# Substitutions in a minibinder against a DUF3127 protein

A tryptophan on a strand of the target, a DUF3127 domain-containing protein from Bacteroidota, offers a binder both a broad ring to rest against and an NH group for hydrogen bonding. The site around it mixes aromatic, polar and charged side chains.

Target sequence: MEINGTLVSLLETNSGVGANGPWKKKTFVIETKDKFPKKVAITAWNEQADLADKLSSGSELKISFNLESREFNGKWYTDVKAWKIETFSGSAVSNENNDIPDFIPDETDPLPF

The starting design is a helical minibinder of 84 residues: SSLEEDENRFYILMINANGGKDVPEAIIPALLEILIREAGDADAALEIFRRFARENYGIELSPQEAAQFRDVLRRILDKARAQQ

Here is the predicted structure of the unmutated complex.
């Protein structure tokens, strides 16, 4: 599943070391770009959390995610877990070419007399 | 995050005890509310939590983990009772 949005905020990063090794978690909030924008909190773990740390406010993002729910005391809690984060703020094509050249033919009329 | 400092520490300890695997952050306030309501002290809260962790996550707390949870639960219970 994929969702597109603009980064609104980065929330607190948590980390620790469990019996199975170190872990890192970061939650961030995006806002969708449709007619009625919605805010979505997205959770990133480990390598994805490291990528999320590098995000800039206002970045345009595409998030590939899974949904997972757990039940507790009669209520269901759903988490949006990122497995891929793509940014578009890097602008493109710097190598292909930024300089659209002035090779467009210039049609100036010359002179007078 | 939305968690207070002691609640966030409890959450971190849960993830540590769960082998670094996810535990929904949103259940922490609800779980602690139950522990505060039902436990008379930190030892009782720890035993209720120990059963919950085993039944829902298959977690068996080591003695060190149990001590860490007891300490944070004690602080949480003390704050809850002092908030008259």
């Amino acid at each position: 599943m994929e969702i597109n949005g603009t980064l609104v905020s980065l929330l607190e990063t948590n980390s620790g070391v469990g019996a199975n090794g170190p872990w890192k978690k970061k939650t961030f909030v995006i806002e969708t770009k449709d007619k009625f924008p919605k805010k979505v909190a997205i959770t990133a773990w480990n390598e994805q959390a490291d990528l999320a740390d590098k995000l800039s406010s206002g970045s345009e993002l595409k998030i590939s995610f899974n949904l997972e729910s757990r039940e507790f005391n009669g209520k269901w809690y759903t988490d949006v877990k990122a497995w891929k984060i793509e940014t578009f703020s890097g602008s493109a094509v710097s190598n292909e070419n930024n300089d659209i050249p002035d090779f467009i033919p210039d049609e100036t009329d010359p002179l007078p007399f | 995050s939305s968690l207070e400092e002691d609640e966030n520490r409890f959450y971190i300890l849960m993830i540590n005890a769960n082998g670094g695997k996810d535990v929904p952050e949103a259940i922490i306030p609800a779980l602690l509310e139950i522990l505060i309501r039902e436990a008379g002290d930190a030892d009782a809260a720890l035993e209720i939590f120990r059963r919950f962790a085993r039944e829902n996550y298959g977690i068996e707390l080591s003695p060190q983990e149990a001590a860490q949870f007891r300490d944070v639960l004690r602080r949480i219970l003390d704050k809850a009772r002092a908030q008259q």

All structures and binding changes here are computed rather than measured, and reflect how a structure prediction model rates each mutant's interface.

## 1. Tyr11 to Asn

Changing binder Tyr11 to Asn gives a poorer predicted binder than the starting design. The tyrosine, on helix 1, hydrogen bonds to target Lys25. Asparagine may be too small to replace the ring, but the mutant has no reliable pose to check this against.

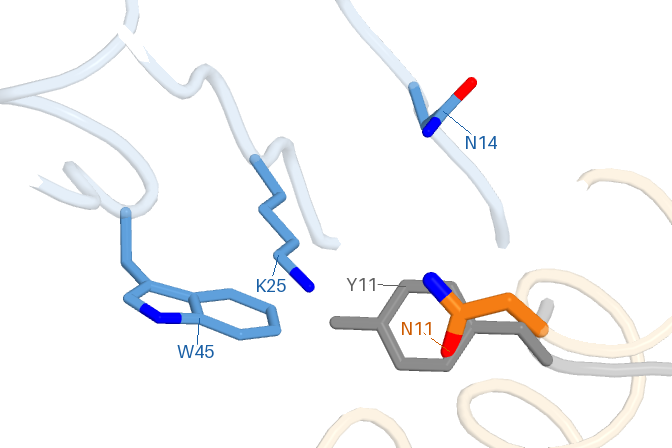
Tyr11 to Asn, with the old side chain in gray, the new one in orange, and target Asn14, Lys25 and Trp45 in blue. Here and below, any dashes link polar atoms that lie close in one sampled model; some don't hold up in repeat predictions, and the text doesn't count them.

## 2. Asn16 to Met

With Asn16 changed to Met in helix 1, predicted binding is greatly reduced. Asparagine touches target Val17 and hydrogen bonds to its backbone and to target Trp23. The mutant cannot be placed with confidence, plausibly because methionine lacks the polar group those bonds need.

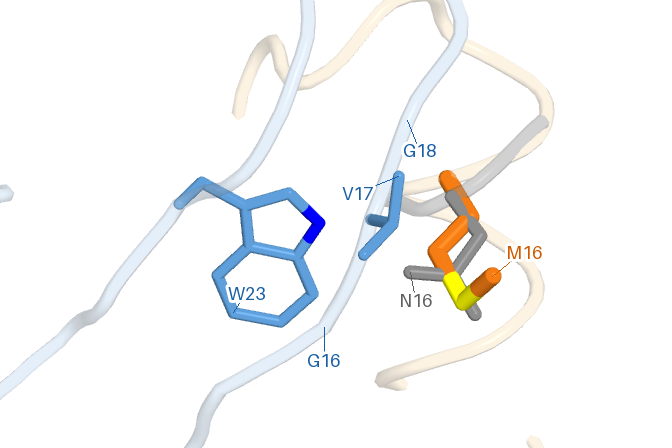
Asn16 to Met, beside target Gly16, Val17, Gly18 and Trp23.

## 3. Ile15 to Val

The Ile15 to Val mutant ranks higher and becomes the best design so far. Either side chain reaches from helix 1 to target Trp23 and Trp45. The unchanged partners leave the gain unexplained, though valine, one carbon smaller, may fit the rings more comfortably.

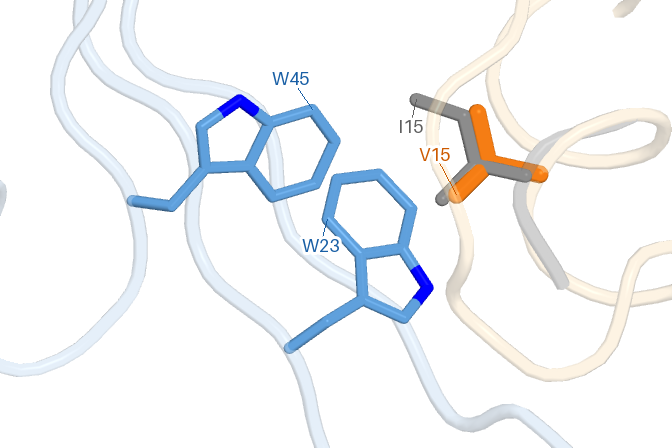
Ile15 to Val, with target Trp23 and Trp45.

## 4. Ile27 to Val

Ile27 to Val, in helix 2 of the Val15 design, ranks lower and is dropped. Valine lies against target Phe72 and Tyr77 just as isoleucine does, so the contacts do not account for the loss.

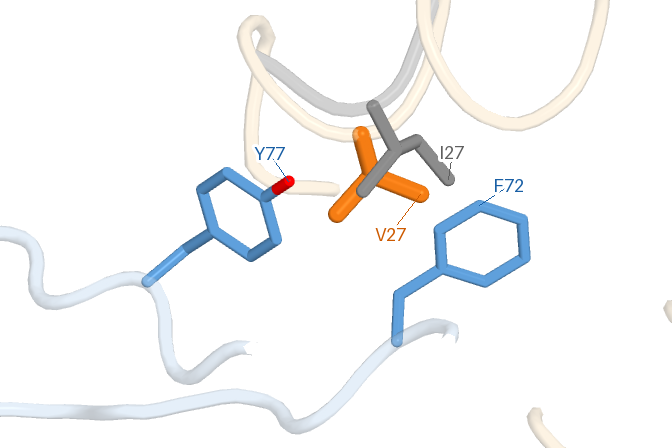
Ile27 to Val, with target Phe72 and Tyr77.

## 5. Asn16 to Tyr

Asn16 to Tyr makes a far poorer predicted binder than the best design so far. No dependable pose emerges. A bulky ring probably cannot reproduce the short asparagine's hydrogen bonds to target Trp23 and the Val17 backbone, even with a hydroxyl at its tip.

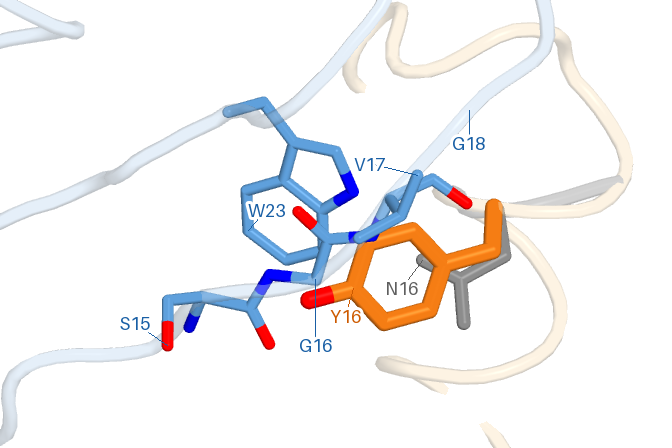
Asn16 to Tyr, laid onto the earlier design's pose, near target Ser15, Gly16, Val17, Gly18 and Trp23.

## 6. Asn16 to Asp

Changing Asn16 to Asp reduces predicted binding. Aspartate keeps the hydrogen bonds to target Trp23 and the Val17 backbone but loses the packing against Val17. Its similar shape may explain why it costs less than methionine or tyrosine, while its charge may suit this spot less than a neutral amide.

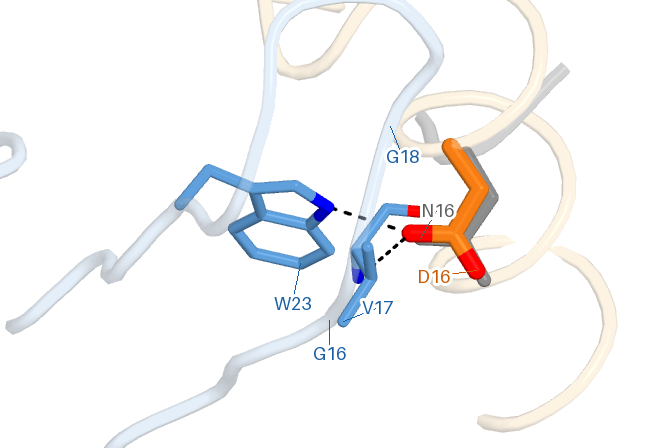
Asn16 to Asp, beside target Gly16, Val17, Gly18 and Trp23.

## 7. Pro24 to Gly

Pro24 to Gly, in the loop before helix 2, greatly improves predicted binding and is carried forward with Val15. Proline rests on target Arg70, whereas glycine only grazes target Asp79.

The wider changes lie elsewhere. The backbones of binder Glu25 and Ala26 now hydrogen bond to Asp79, and binder Ile27 reaches Arg70. Binder Asp22 is no longer near the like charge of Asp79, and binder Tyr11 loses its hydrogen bond to target Lys25. Replacing rigid proline probably lets the loop settle so that the start of helix 2 can offer backbone NH groups to the aspartate.

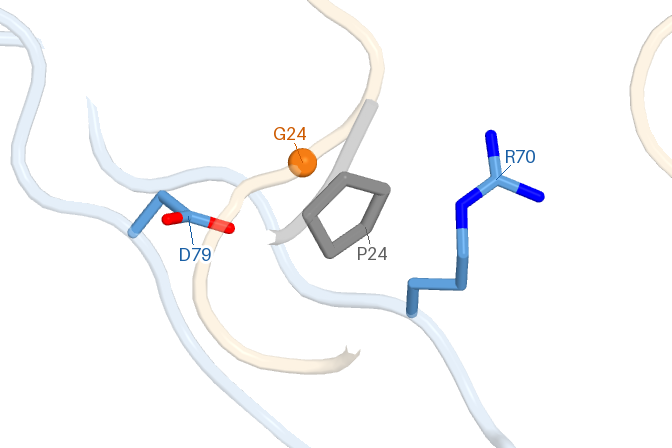
Pro24 to Gly, with target Arg70 and Asp79.

## 8. Ile12 to Ser

The Ile12 to Ser mutant ranks below the best design so far. On helix 1, isoleucine sits against target Asn14 and Trp23; serine still meets Trp23 and hydrogen bonds to Asn14. Binder Asn8 switches to bonding Asn14 through its backbone, and binder Glu25 gains a hydrogen bond to target Thr27. These polar contacts apparently do not repay the lost nonpolar surface.

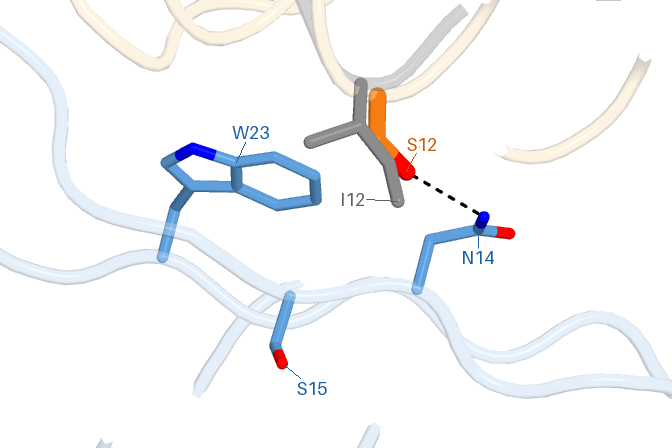
Ile12 to Ser, near target Asn14, Ser15 and Trp23.

## 9. Ile27 to Val

When Ile27 to Val is made alongside Gly24, predicted binding is essentially unchanged, and isoleucine stays. Valine keeps target Phe72 and Tyr77 but loses Arg70, which gains a hydrogen bond from the backbone of binder Asn56. The cost of this substitution seems to depend on the neighboring loop.

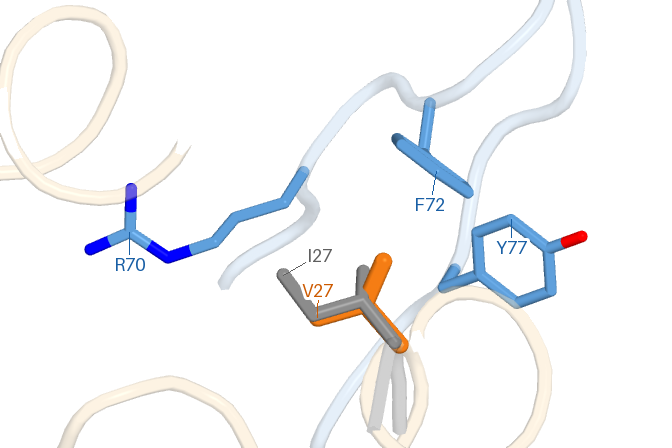
Ile27 to Val, with target Arg70, Phe72 and Tyr77.

## 10. Ala26 to Gly

Ala26 to Gly yields a better predicted binder, and the substitution joins Val15 and Gly24. Alanine, early in helix 2, leans on target Tyr77, which glycine hardly reaches. Binder Glu25 loses its backbone hydrogen bond to target Asp79, and binder Asp22 again approaches that like charge. These changes look unfavorable and do not explain the improvement.

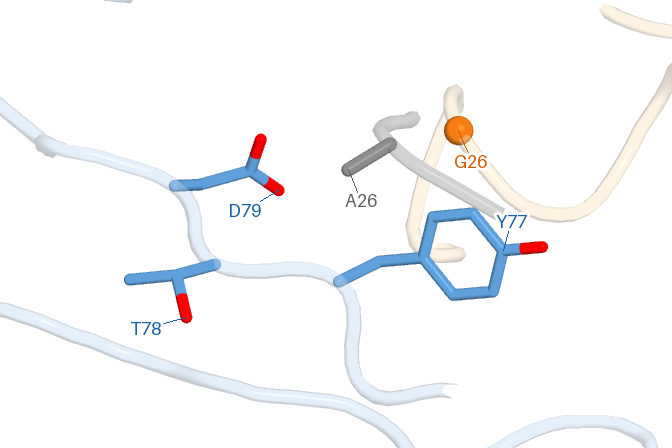
Ala26 to Gly, beside target Tyr77, Thr78 and Asp79.

## 11. Ile12 to Met

With Ile12 changed to Met, the design ranks far lower. Methionine keeps the contact with target Trp23 but not with Asn14, and binder Asn16 stops packing against target Val17. Taken with the serine result, this suggests that the position needs a compact, branched shape as well as nonpolar character.

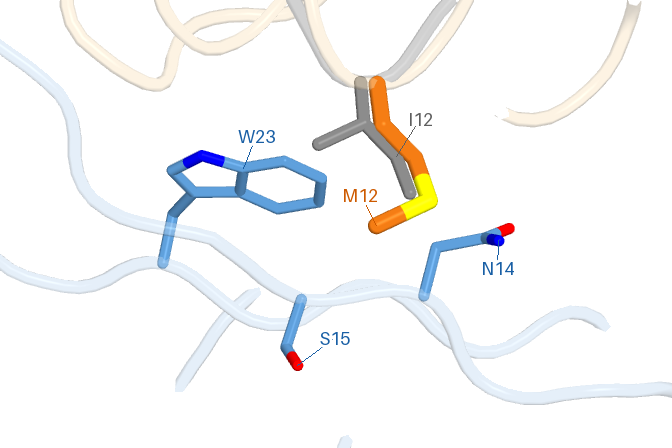
Ile12 to Met, near target Asn14, Ser15 and Trp23.

## 12. Ile27 to Val

Ile27 to Val, now in the design carrying Gly24 and Gly26, ranks about level and is not kept. Valine retains target Arg70, Phe72 and Tyr77. The backbone of binder Asp22 gains a hydrogen bond to Arg70, while binder Glu25 touches target Lys25 and bonds through its backbone to target Asp79. The additions bring no clear net benefit.

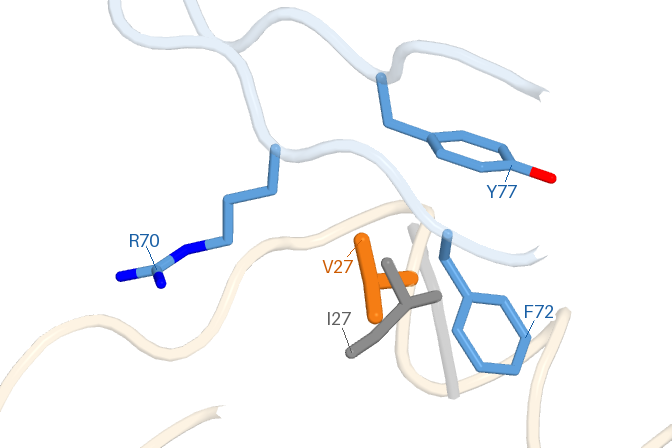
Ile27 to Val, among target Arg70, Phe72 and Tyr77.

## 13. Val23 to Tyr

Changing binder Val23 to Tyr sharply reduces predicted binding. This loop valine hydrogen bonds through its backbone to target Arg70, which tyrosine merely brushes.

Binder Asp22 leaves target Glu68 and Lys81, trading its packing and salt bridge with Lys81 for a salt bridge with target Lys25. Binder Glu25 comes up against the like charge of target Asp79. The large ring appears to push the loop into a less suitable arrangement.

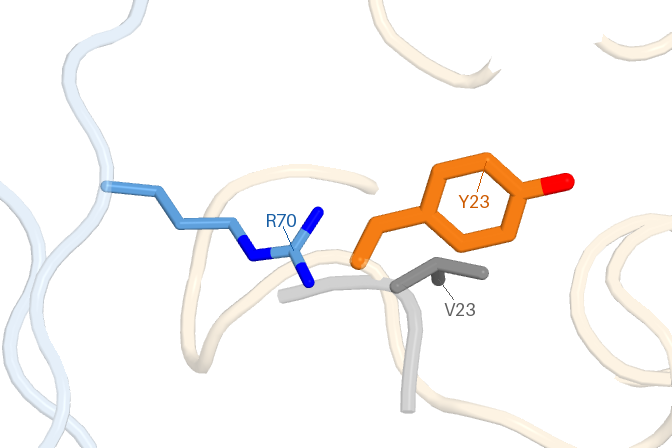
Val23 to Tyr, with target Arg70.

## 14. Ala30 to Leu

The Ala30 to Leu mutant is a poorer predicted binder. From helix 2, alanine touches target Phe72, and leucine reaches Tyr77 as well. The extra bulk may keep the helix from seating closely on these rings.

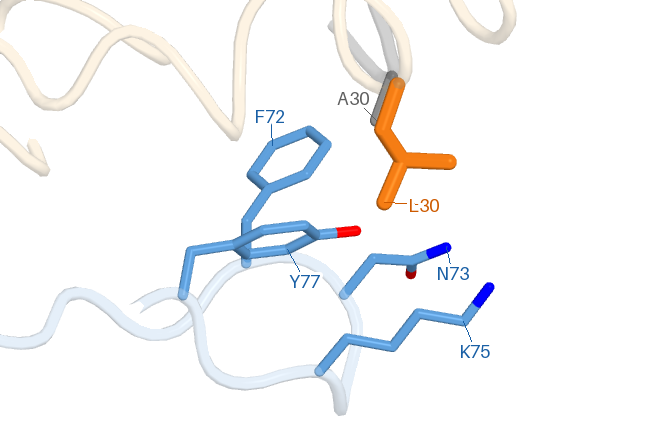
Ala30 to Leu, near target Phe72, Asn73, Lys75 and Tyr77.

## 15. Ala30 to Val

Ala30 to Val also ranks lower. Target Phe72 remains the partner, so the contacts give no clear cause. Since both larger side chains lose ground, the likely explanation is limited room.

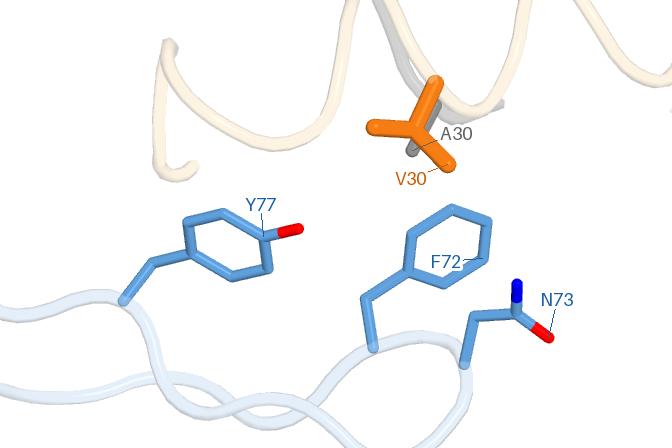
Ala30 to Val, near target Phe72, Asn73 and Tyr77.

## 16. Asn8 to Glu

Asn8 to Glu, on helix 1, leaves predicted binding about the same, and asparagine is retained. Either residue hydrogen bonds to target Asn14, and the mutant adds a contact between binder Ile34 and target Asn73. Extra length and charge seem tolerable here.

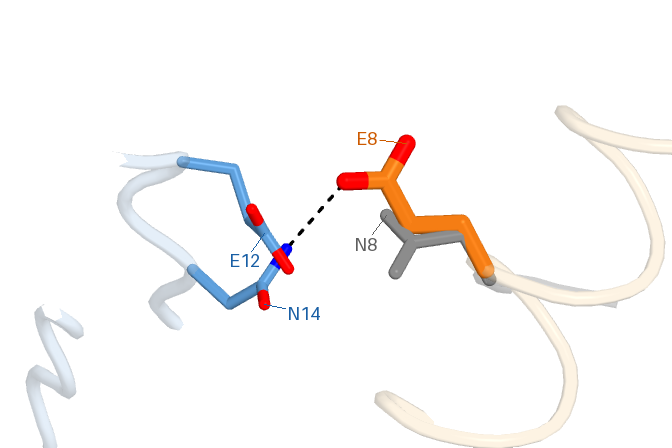
Asn8 to Glu, with target Glu12 and Asn14.

## 17. Phe52 to Leu

With Phe52 changed to Leu in helix 3, predicted binding is reduced. Phenylalanine meets target Phe72, whereas leucine makes no lasting contact with the target. Binder Asn56 now touches Phe72, binder Ile34 touches target Asn73, and the backbone hydrogen bond to target Arg70 passes from binder Val23 to Asp22. These shifts apparently cannot replace the contact between aromatic rings.

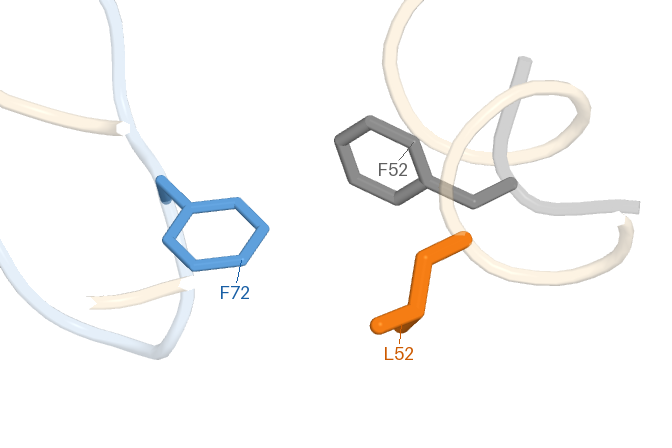
Phe52 to Leu, with target Phe72.

## The final design

The best design overall combines Ile15 to Val, Pro24 to Gly and Ala26 to Gly. It ranks far higher than the start, and its interface is predicted with confidence.

Final sequence: SSLEEDENRFYILMVNANGGKDVGEGIIPALLEILIREAGDADAALEIFRRFARENYGIELSPQEAAQFRDVLRRILDKARAQQ

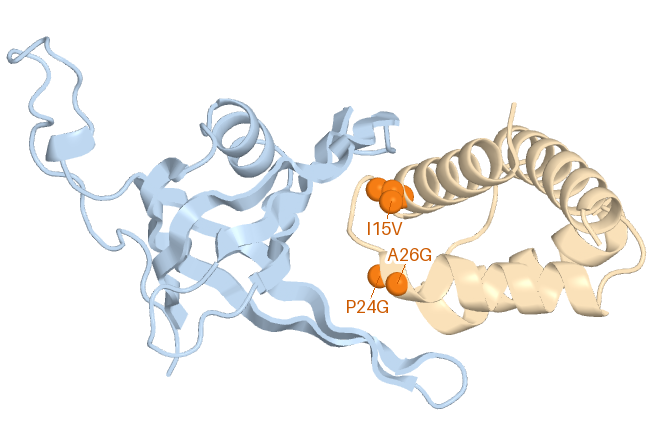
The final complex, with the target in pale blue, the binder in pale orange, and the side chains that differ from the start as orange spheres.

## What this target wants from a binder

Around target Trp23 and Trp45, the predictions favor compact, branched nonpolar residues on helix 1: isoleucine at 12 and valine at 15. Binder Asn16, a short neutral amide bonding to Trp23 and the target's Val17 backbone, outranks every replacement tried. Tyrosine is preferred to asparagine at binder position 11, while position 8 accepts asparagine or glutamate.

Around target Phe72 and Tyr77, they favor a small alanine at binder position 30 and an aromatic ring at 52. Isoleucine suits position 27, with valine matching it only in designs carrying Gly24. Binder Leu31 and Ile34 also cover Phe72, but are untested.

Near the charged target residues Arg70, Asp79 and Lys81, the predictions favor glycine at binder positions 24 and 26, with the larger gain at 24, and valine at 23, whose backbone bonds to Arg70.

In the binder, they argue most strongly against proline at 24, tyrosine at 23, methionine at 12, and methionine or tyrosine at 16, and less strongly against serine at 12, aspartate at 16 or added bulk at 30.